# Fitting an antibody to a Trichoplax GSKIP domain

How do you cover greasy side chains without stranding the charges beside them? That is the problem posed by this GSKIP domain-containing protein from Trichoplax, where a loop rich in hydrophobic residues lies among acids and bases. All the structures and binding effects here come from computer prediction, not from experiment.

The target: MDASESGDIRQEALAIMKEIAFSVKDIHAAKSLPWLFEICYINVITQEGKNYCIEVTASGWRIVGYENNKIDADNPSDYYETLYSLLDNYSPLYRESFGQAVIAKLNKFKETDPQ

The starting antibody Fv: VH: QVQLQESGPGLVKPSETLSLTCTVSGGSGDWYQYQYGWIRQPPGKGLEWIGSIYNTEHIRYNPSLKSRVTISVDTSKNQFSLKMNSMTAADTAVYYCARIRKGVDVEYLGDDLIKEIYWGQGTLVTVSS VL: QSALTQPPSVSGAPGQRVAISCTGSSANLEDYDGVHWYQQLPRTAPKLLIYGASKRPSGVPDRFSGSQSGTSASLVITGLQPEDEADYFCQSENYRKKISVFGTGTKVTVL

Backbone model:
Amino acid sequence: MDASESGDIRQEALAIMKEIAFSVKDIHAAKSLPWLFEICYINVITQEGKNYCIEVTASGWRIVGYENNKIDADNPSDYYETLYSLLDNYSPLYRESFGQAVIAKLNKFKETDPQ
Amino acid sequence: QVQLQESGPGLVKPSETLSLTCTVSGGSGDWYQYQYGWIRQPPGKGLEWIGSIYNTEHIRYNPSLKSRVTISVDTSKNQFSLKMNSMTAADTAVYYCARIRKGVDVEYLGDDLIKEIYWGQGTLVTVSS
Amino acid sequence: QSALTQPPSVSGAPGQRVAISCTGSSANLEDYDGVHWYQQLPRTAPKLLIYGASKRPSGVPDRFSGSQSGTSASLVITGLQPEDEADYFCQSENYRKKISVFGTGTKVTVL
Repeated sequence: MDASESGDIRQEALAIMKEIAFSVKDIHAAKSLPWLFEICYINVITQEGKNYCIEVTASGWRIVGYENNKIDADNPSDYYETLYSLLDNYSPLYRESFGQAVIAKLNKFKETDPQ
Repeated sequence: QVQLQESGPGLVKPSETLSLTCTVSGGSGDWYQYQYGWIRQPPGKGLEWIGSIYNTEHIRYNPSLKSRVTISVDTSKNQFSLKMNSMTAADTAVYYCARIRKGVDVEYLGDDLIKEIYWGQGTLVTVSS
Repeated sequence: QSALTQPPSVSGAPGQRVAISCTGSSANLEDYDGVHWYQQLPRTAPKLLIYGASKRPSGVPDRFSGSQSGTSASLVITGLQPEDEADYFCQSENYRKKISVFGTGTKVTVL
């Protein structure tokens, strides 16, 4: 999950973007911002319709802008260890959607009737 | 449209420190979109990467030069700089600054990388007593 | 630290094909963003000719092509023209080791 294991931040970002795509309105690499081994940027549009430009580094994930492809250097968020925890804090509908995905995976497991 | 102009002394004495500045003009002025680098070329020889900087926090130096090189940025003046300590005759070269973009061609797919680079015209630095 | 190895010179007549090799003497090229190529005309700054092993920036003629396999890369110029007489440099970047290296350079002479 964190960048220290993979070494290439871009590969980690792509993997995470795939994992959460169903829980947001849109998520993609930020075209006009750097896509480098040690730092890259992604845009997220939450189900609430909020735009976040997110910086990805070994220090973690943080919001650095509130429009696609734009950095607002004066208003960064705190660093989050994972994109999941960032979105848990900034998108209530993501939190609900993640909960529904967990429920769907558990429904594949049919338990015998307990006593 | 973007223009990069190196400035600094053309002559440096052995053991002294070289200080070069690159002024960036004619562009958007958005420092968060670009890396900035220094490359040198001894007369009649090949190119040698010195280092690059992104967002003041992500600096890379050529390992063979790292102990005596510092790259810094002054966004208020639209400038970035090179300091190189302990100059010798082997450091005589044309010094280029460059603005570099490394990104993606399409917003969703990241495996189609794009690179752009704009070079300054270069400035000759001679190390002589 | 080590420069990438290129032949010192190649030559060809107008209309011919020339190829320039770029080999890593101490580096594996497979983990990088591909080898880049630069053209340097006399008394000018270098110009990006090929990036990511084989991609051409806008404005670069399709007679310039690049390829990469394992520890080596190649720049090919077809339909050689007098204005192609220049020095050509490859570049490789190893972000894991935080280094960038240029090739030793190849002078192309048009006969």

Numbering runs sequentially along each chain. Each trial is compared with the template, the best design so far.

## The heavy-chain loops

Trial 1. Had we swapped heavy-chain tyrosine 32 to proline, glutamate 107 to aspartate and tyrosine 108 to tryptophan, plus light-chain aspartate 33 to serine, would the binder hold more firmly?

Result: No, far less firmly, the model predicts. In the template, heavy-chain Tyr32 rests on target Ile71 and Ala73, Glu107 and Tyr108 meet target His28, and light-chain Asp33 pairs with target Arg10. The variant has no reliable pose, so we cannot tell which contact matters.

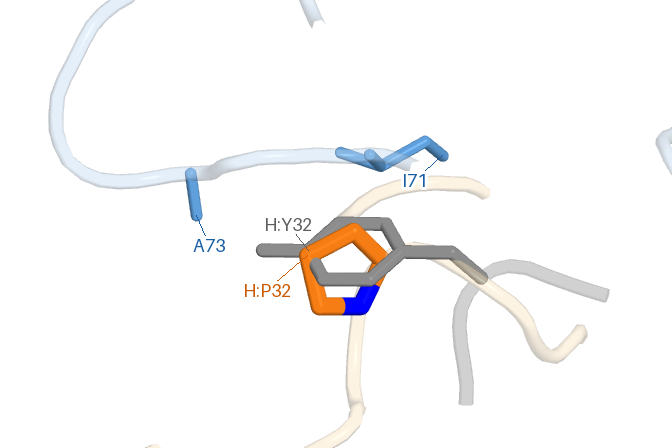
Heavy-chain tyrosine 32 to proline, with the old side chain gray, the new one orange, and target Ile71 and Ala73 blue. Each close-up shows one of several predicted models, with close polar atoms joined by dashes; the discussion ignores those that don't recur across predictions.

Trial 2. If we swap heavy-chain tyrosine 54 to histidine, lysine 102 to asparagine, glycine 103 to threonine and valine 104 to alanine, do we lose affinity?

Result: No, predicted affinity rises, and this becomes the template. His54 keeps target Pro34 and Tyr41, though it loses Ile39 and the hydrogen bond to Tyr41. Asn102 preserves a backbone hydrogen bond with target Trp35, on which Ala104 still packs. Thr103 reaches target Lys31 and Ser32, adding packing that glycine cannot supply. Elsewhere, heavy-chain Glu57 gains a salt bridge to target Arg62. The four swaps share the credit.

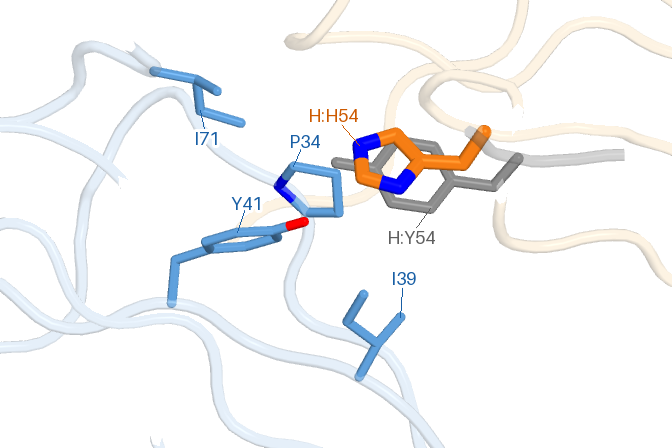
Heavy-chain tyrosine 54 to histidine, near target Pro34, Ile39 and Tyr41.

Trial 3. Suppose we can afford only improvements. Does swapping heavy-chain aspartate 30 to leucine, histidine 54 to arginine and arginine 60 to methionine, plus light-chain arginine 96 to leucine, qualify?

Result: It doesn't; predicted binding drops sharply. Light-chain Leu96 still covers target Phe37, and heavy-chain position 30 remains out of contact. But Arg54 leaves target Pro34 and Tyr41, neutral Met60 cannot keep the salt bridge to target Glu38, and the pose shifts.

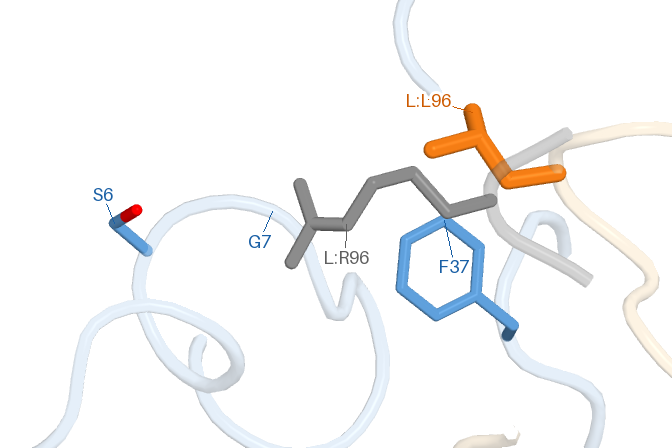
Light-chain arginine 96 to leucine, near target Ser6, Gly7 and Phe37.

## Aromatic contacts and their neighbours

Trial 4. Will binding worsen with heavy-chain tyrosine 32 to asparagine, threonine 103 to leucine and tyrosine 108 to arginine, plus light-chain tyrosine 32 to phenylalanine?

Result: Yes, it is predicted to be much worse. Heavy-chain Tyr32 spans target Leu33, Lys70 and Ile71, while the smaller asparagine reaches only Ile71. Leu103 trades target Lys31 for Leu33, Arg108 finds no partner, and light-chain Phe32 slips off target Phe37. Lost ring packing may be the cost.

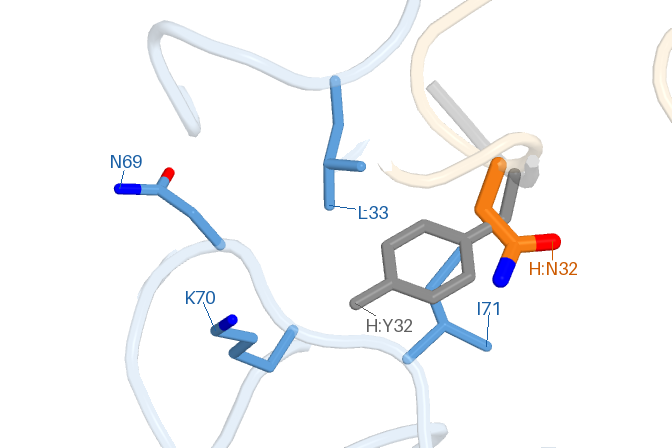
Heavy-chain tyrosine 32 to asparagine, near target Leu33, Lys70 and Ile71.

Trial 5. Is it a gain or a loss to swap heavy-chain arginine 101 to isoleucine and tyrosine 108 to aspartate, plus light-chain tyrosine 32 to glutamine and arginine 96 to lysine?

Result: Seemingly a large loss in modelled binding. The heavy-chain pair only graze the target to begin with, but both light-chain residues cover target Phe37, and neither replacement does. Lysine keeps arginine's charge while lacking the flat group that can lie against a ring.

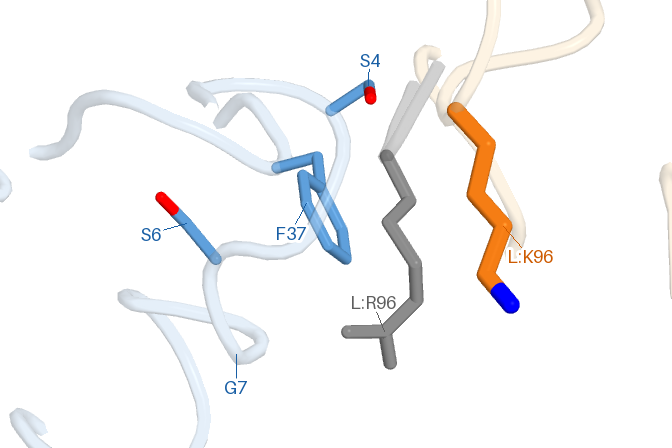
Light-chain arginine 96 to lysine, near target Ser6 and Phe37.

Trial 6. Would the binder grip more firmly with heavy-chain tyrosine 32 to arginine, asparagine 55 to serine, glycine 110 to glutamate and aspartate 112 to serine?

Result: No, the predicted grip is far weaker, with no dependable pose. Of the four, only Tyr32 makes substantial contact in the template. Arginine there could bring a positive charge near target Lys70, though that explanation is a guess.

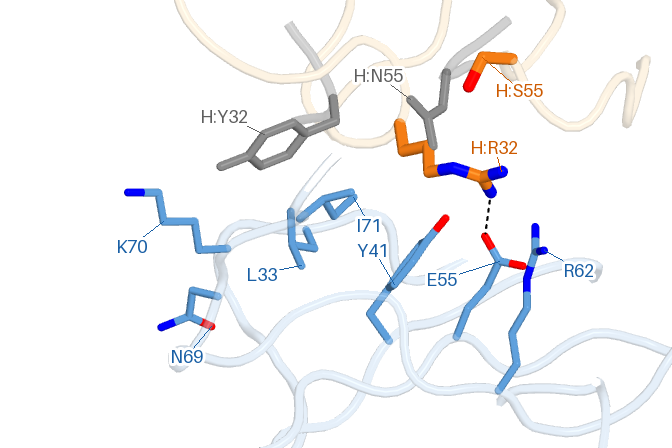
Heavy-chain tyrosine 32 to arginine and asparagine 55 to serine, near target Tyr41, Lys70 and Ile71.

Trial 7. Do we lose affinity with heavy-chain tyrosine 32 to isoleucine, leucine 109 to phenylalanine and aspartate 112 to glycine, plus light-chain tyrosine 95 to tryptophan?

Result: Yes, predicted affinity falls steeply, and the model settles on no pose. The two tyrosines pack on the target's Ile71 patch and Phe37, respectively. Their replacements are hydrophobic too, so shape may matter, but no swap is isolated.

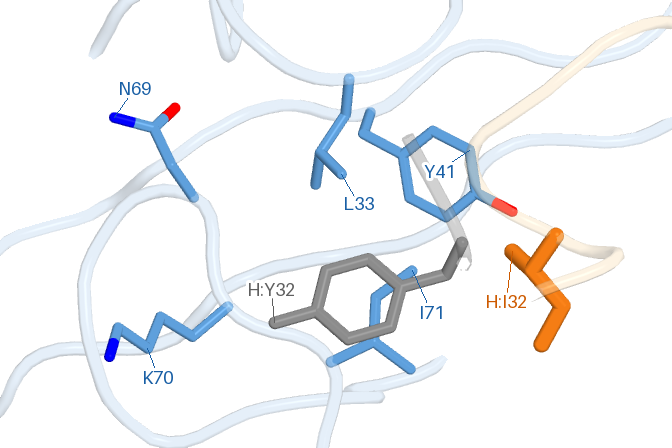
Heavy-chain tyrosine 32 to isoleucine, near target Leu33, Lys70 and Ile71.

Trial 8. Does swapping heavy-chain arginine 101 to leucine, leucine 109 to methionine and glycine 110 to valine, plus light-chain tyrosine 32 to leucine, qualify as an improvement?

Result: It doesn't; computed binding goes down. Leu101 and Met109 only brush the target. Val110 gains target Leu14, and new hydrogen bonds reach the target backbone at Ser32 and Leu33. However, light-chain Leu32 leaves target Phe37 for Asp8, a poor partner for a hydrocarbon, which may outweigh those gains.

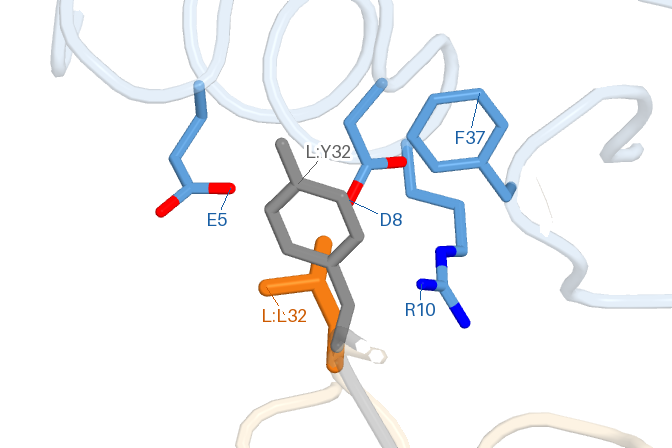
Light-chain tyrosine 32 to leucine, near target Asp8 and Phe37.

Trial 9. Will binding worsen with heavy-chain glutamine 35 to isoleucine, histidine 58 to isoleucine and leucine 113 to tryptophan, plus light-chain tyrosine 95 to arginine?

Result: Yes, it is expected to be far worse, and no trustworthy pose emerges. The original residues pack on target Leu36, Ile39, Trp35 and Phe37, respectively, and His58 hydrogen-bonds to target Glu55. Disturbing so much of the loop's cover at once is plausibly too much.

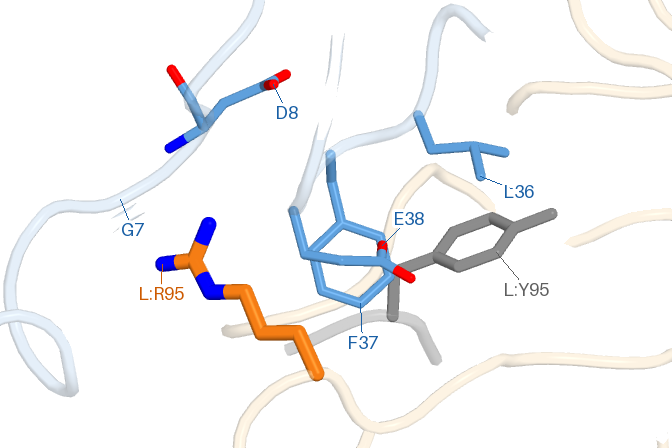
Light-chain tyrosine 95 to arginine, near target Phe37 and Glu38.

Trial 10. Gain or loss: heavy-chain tyrosine 32 to leucine, histidine 58 to tyrosine and arginine 101 to lysine, plus light-chain tyrosine 95 to phenylalanine?

Result: Seemingly a heavy loss in predicted binding. Tyr58 keeps histidine's partners and adds target Thr57, but Leu32 retains only target Ile71, and light-chain Phe95 merely skims target Phe37. The pose shifts, pulling heavy-chain Leu113 off target Trp35, while target Arg10 exchanges light-chain Asp33 for heavy-chain Asp112.

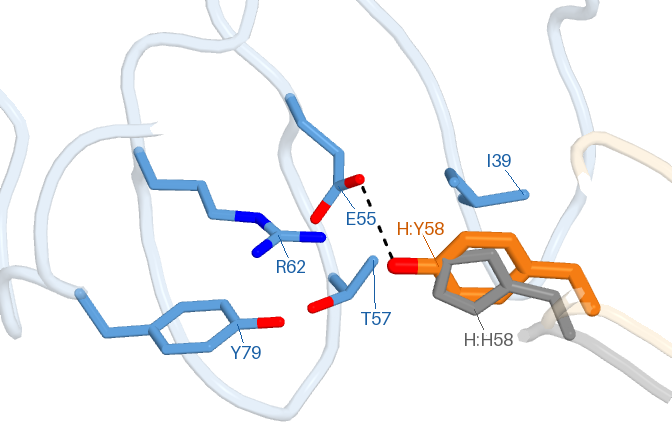
Heavy-chain histidine 58 to tyrosine, near target Ile39, Glu55 and Thr57.

## Charged positions and the periphery

Trial 11. Had we swapped only heavy-chain arginine 60 to phenylalanine, would the hold be firmer?

Result: No, the modelled hold is far weaker. The salt bridge to target Glu38 becomes mere packing, and heavy-chain Tyr32 loses target Leu33 and Lys70. Heavy-chain His54 now hydrogen-bonds to Glu38, apparently without compensating. As with methionine earlier, the likely fault is the missing positive charge.

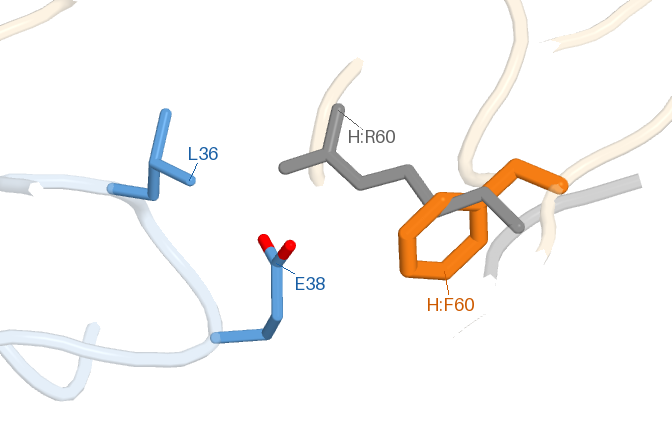
Heavy-chain arginine 60 to phenylalanine, near target Leu36 and Glu38.

Trial 12. If we swap heavy-chain leucine 109 to aspartate, do we lose affinity?

Result: No, we are predicted to gain it, and this becomes the template. Leucine only grazes target Leu14, and aspartate has no stable partner, although heavy-chain Gln33 now meets target Ser32. The contacts hardly explain the gain; perhaps an exposed position suits a charged side chain.

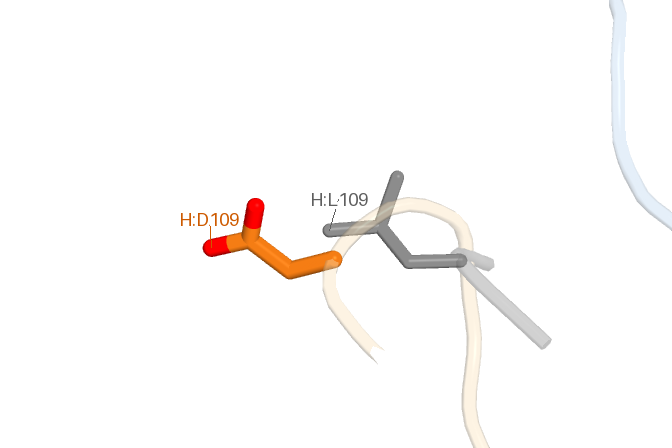
Heavy-chain leucine 109 to aspartate, with the old binder laid onto the new pose and no target residue close enough to draw.

Trial 13. Does light-chain lysine 98 to arginine earn a place in our budget?

Result: It doesn't; predicted binding is about flat. The charge is conserved, and neither residue holds a contact with the target. Heavy-chain His54 loses its packing on target Tyr41 at no evident cost.

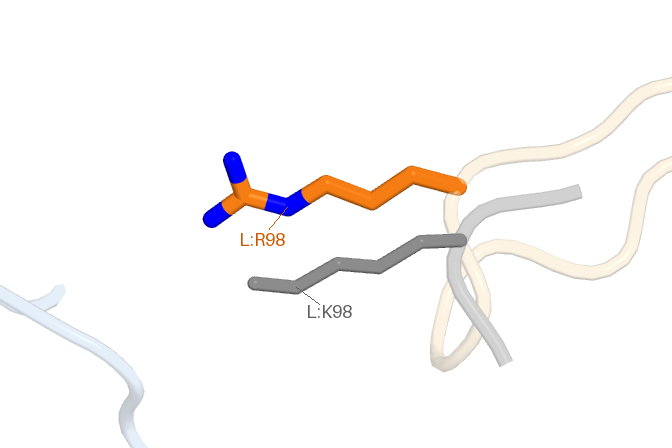
Light-chain lysine 98 to arginine, with no target residue close enough to draw.

## Around target Leu36 and Phe37

Trial 14. Will heavy-chain glutamine 35 to leucine bind worse?

Result: Yes, worse by prediction. Leucine keeps target Leu36 and adds Pro34, and heavy-chain Gly110 gains a hydrogen bond to target Trp35. These contacts do not account for the loss, so extra packing is no guarantee.

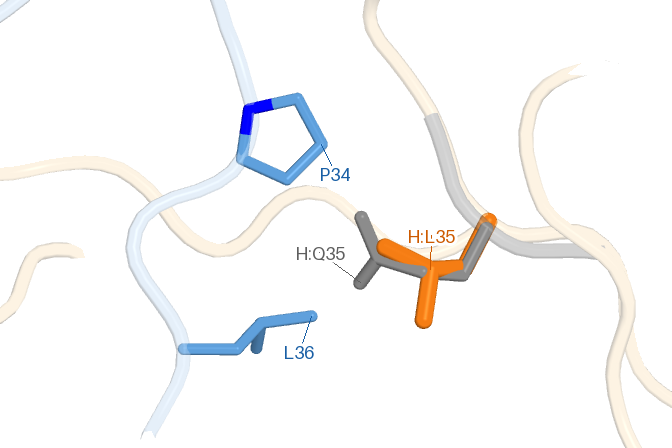
Heavy-chain glutamine 35 to leucine, near target Pro34 and Leu36.

Trial 15. Is light-chain tyrosine 95 to histidine a gain or a loss?

Result: Seemingly neither; predicted binding is a wash, and the template stays. Histidine gives up target Glu38 but keeps Phe37, suggesting that a smaller polar ring can serve here.

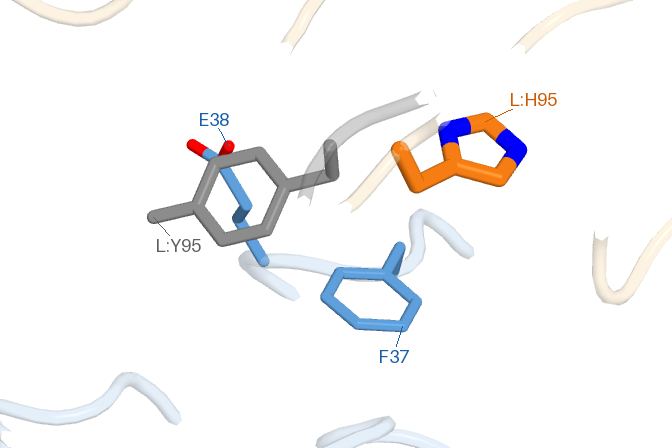
Light-chain tyrosine 95 to histidine, near target Phe37 and Glu38.

## The whole interface

The best design comes from trial 12, carrying the four swaps of trial 2 plus heavy-chain leucine 109 to aspartate. It is predicted to bind far better than the start, with a confidently modelled interface.

Its sequence: VH: QVQLQESGPGLVKPSETLSLTCTVSGGSGDWYQYQYGWIRQPPGKGLEWIGSIHNTEHIRYNPSLKSRVTISVDTSKNQFSLKMNSMTAADTAVYYCARIRNTADVEYDGDDLIKEIYWGQGTLVTVSS VL: QSALTQPPSVSGAPGQRVAISCTGSSANLEDYDGVHWYQQLPRTAPKLLIYGASKRPSGVPDRFSGSQSGTSASLVITGLQPEDEADYFCQSENYRKKISVFGTGTKVTVL

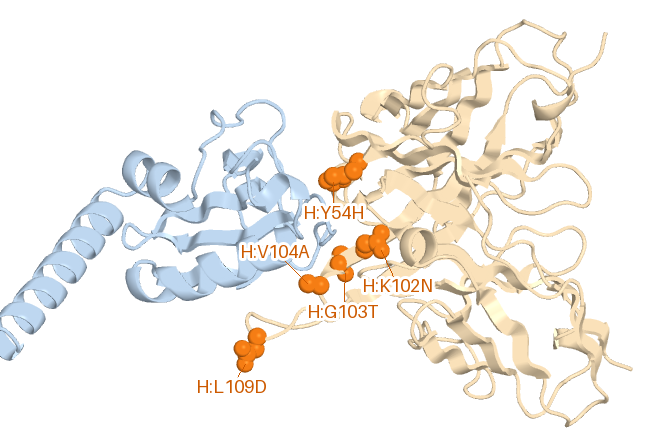
The final complex, with the target pale blue, the binder pale orange and side chains that differ from the start as orange spheres.

So what does this target want? The predictions favor a well-covered hydrophobic loop: heavy-chain His54 on target Pro34, Ala104 and Leu113 on Trp35, Gln35 and Asn102 on Leu36, and Thr103 alongside on Lys31 and Ser32. They favor light-chain Tyr32 and a polar ring at 95 against target Phe37, and heavy-chain Tyr32 across target Leu33, Lys70 and Ile71, although neither Tyr32 is ever swapped alone.

Around that core, they favor matched charges. Heavy-chain Arg60 with target Glu38 has the clearest support; heavy-chain Glu57 with target Arg62 and light-chain Asp33 with target Arg10 also appear in the best design. They prefer aspartate to leucine at heavy-chain 109, and they argue against neutralizing heavy-chain Arg60 or trading Gln35 for leucine simply to add hydrophobic contact.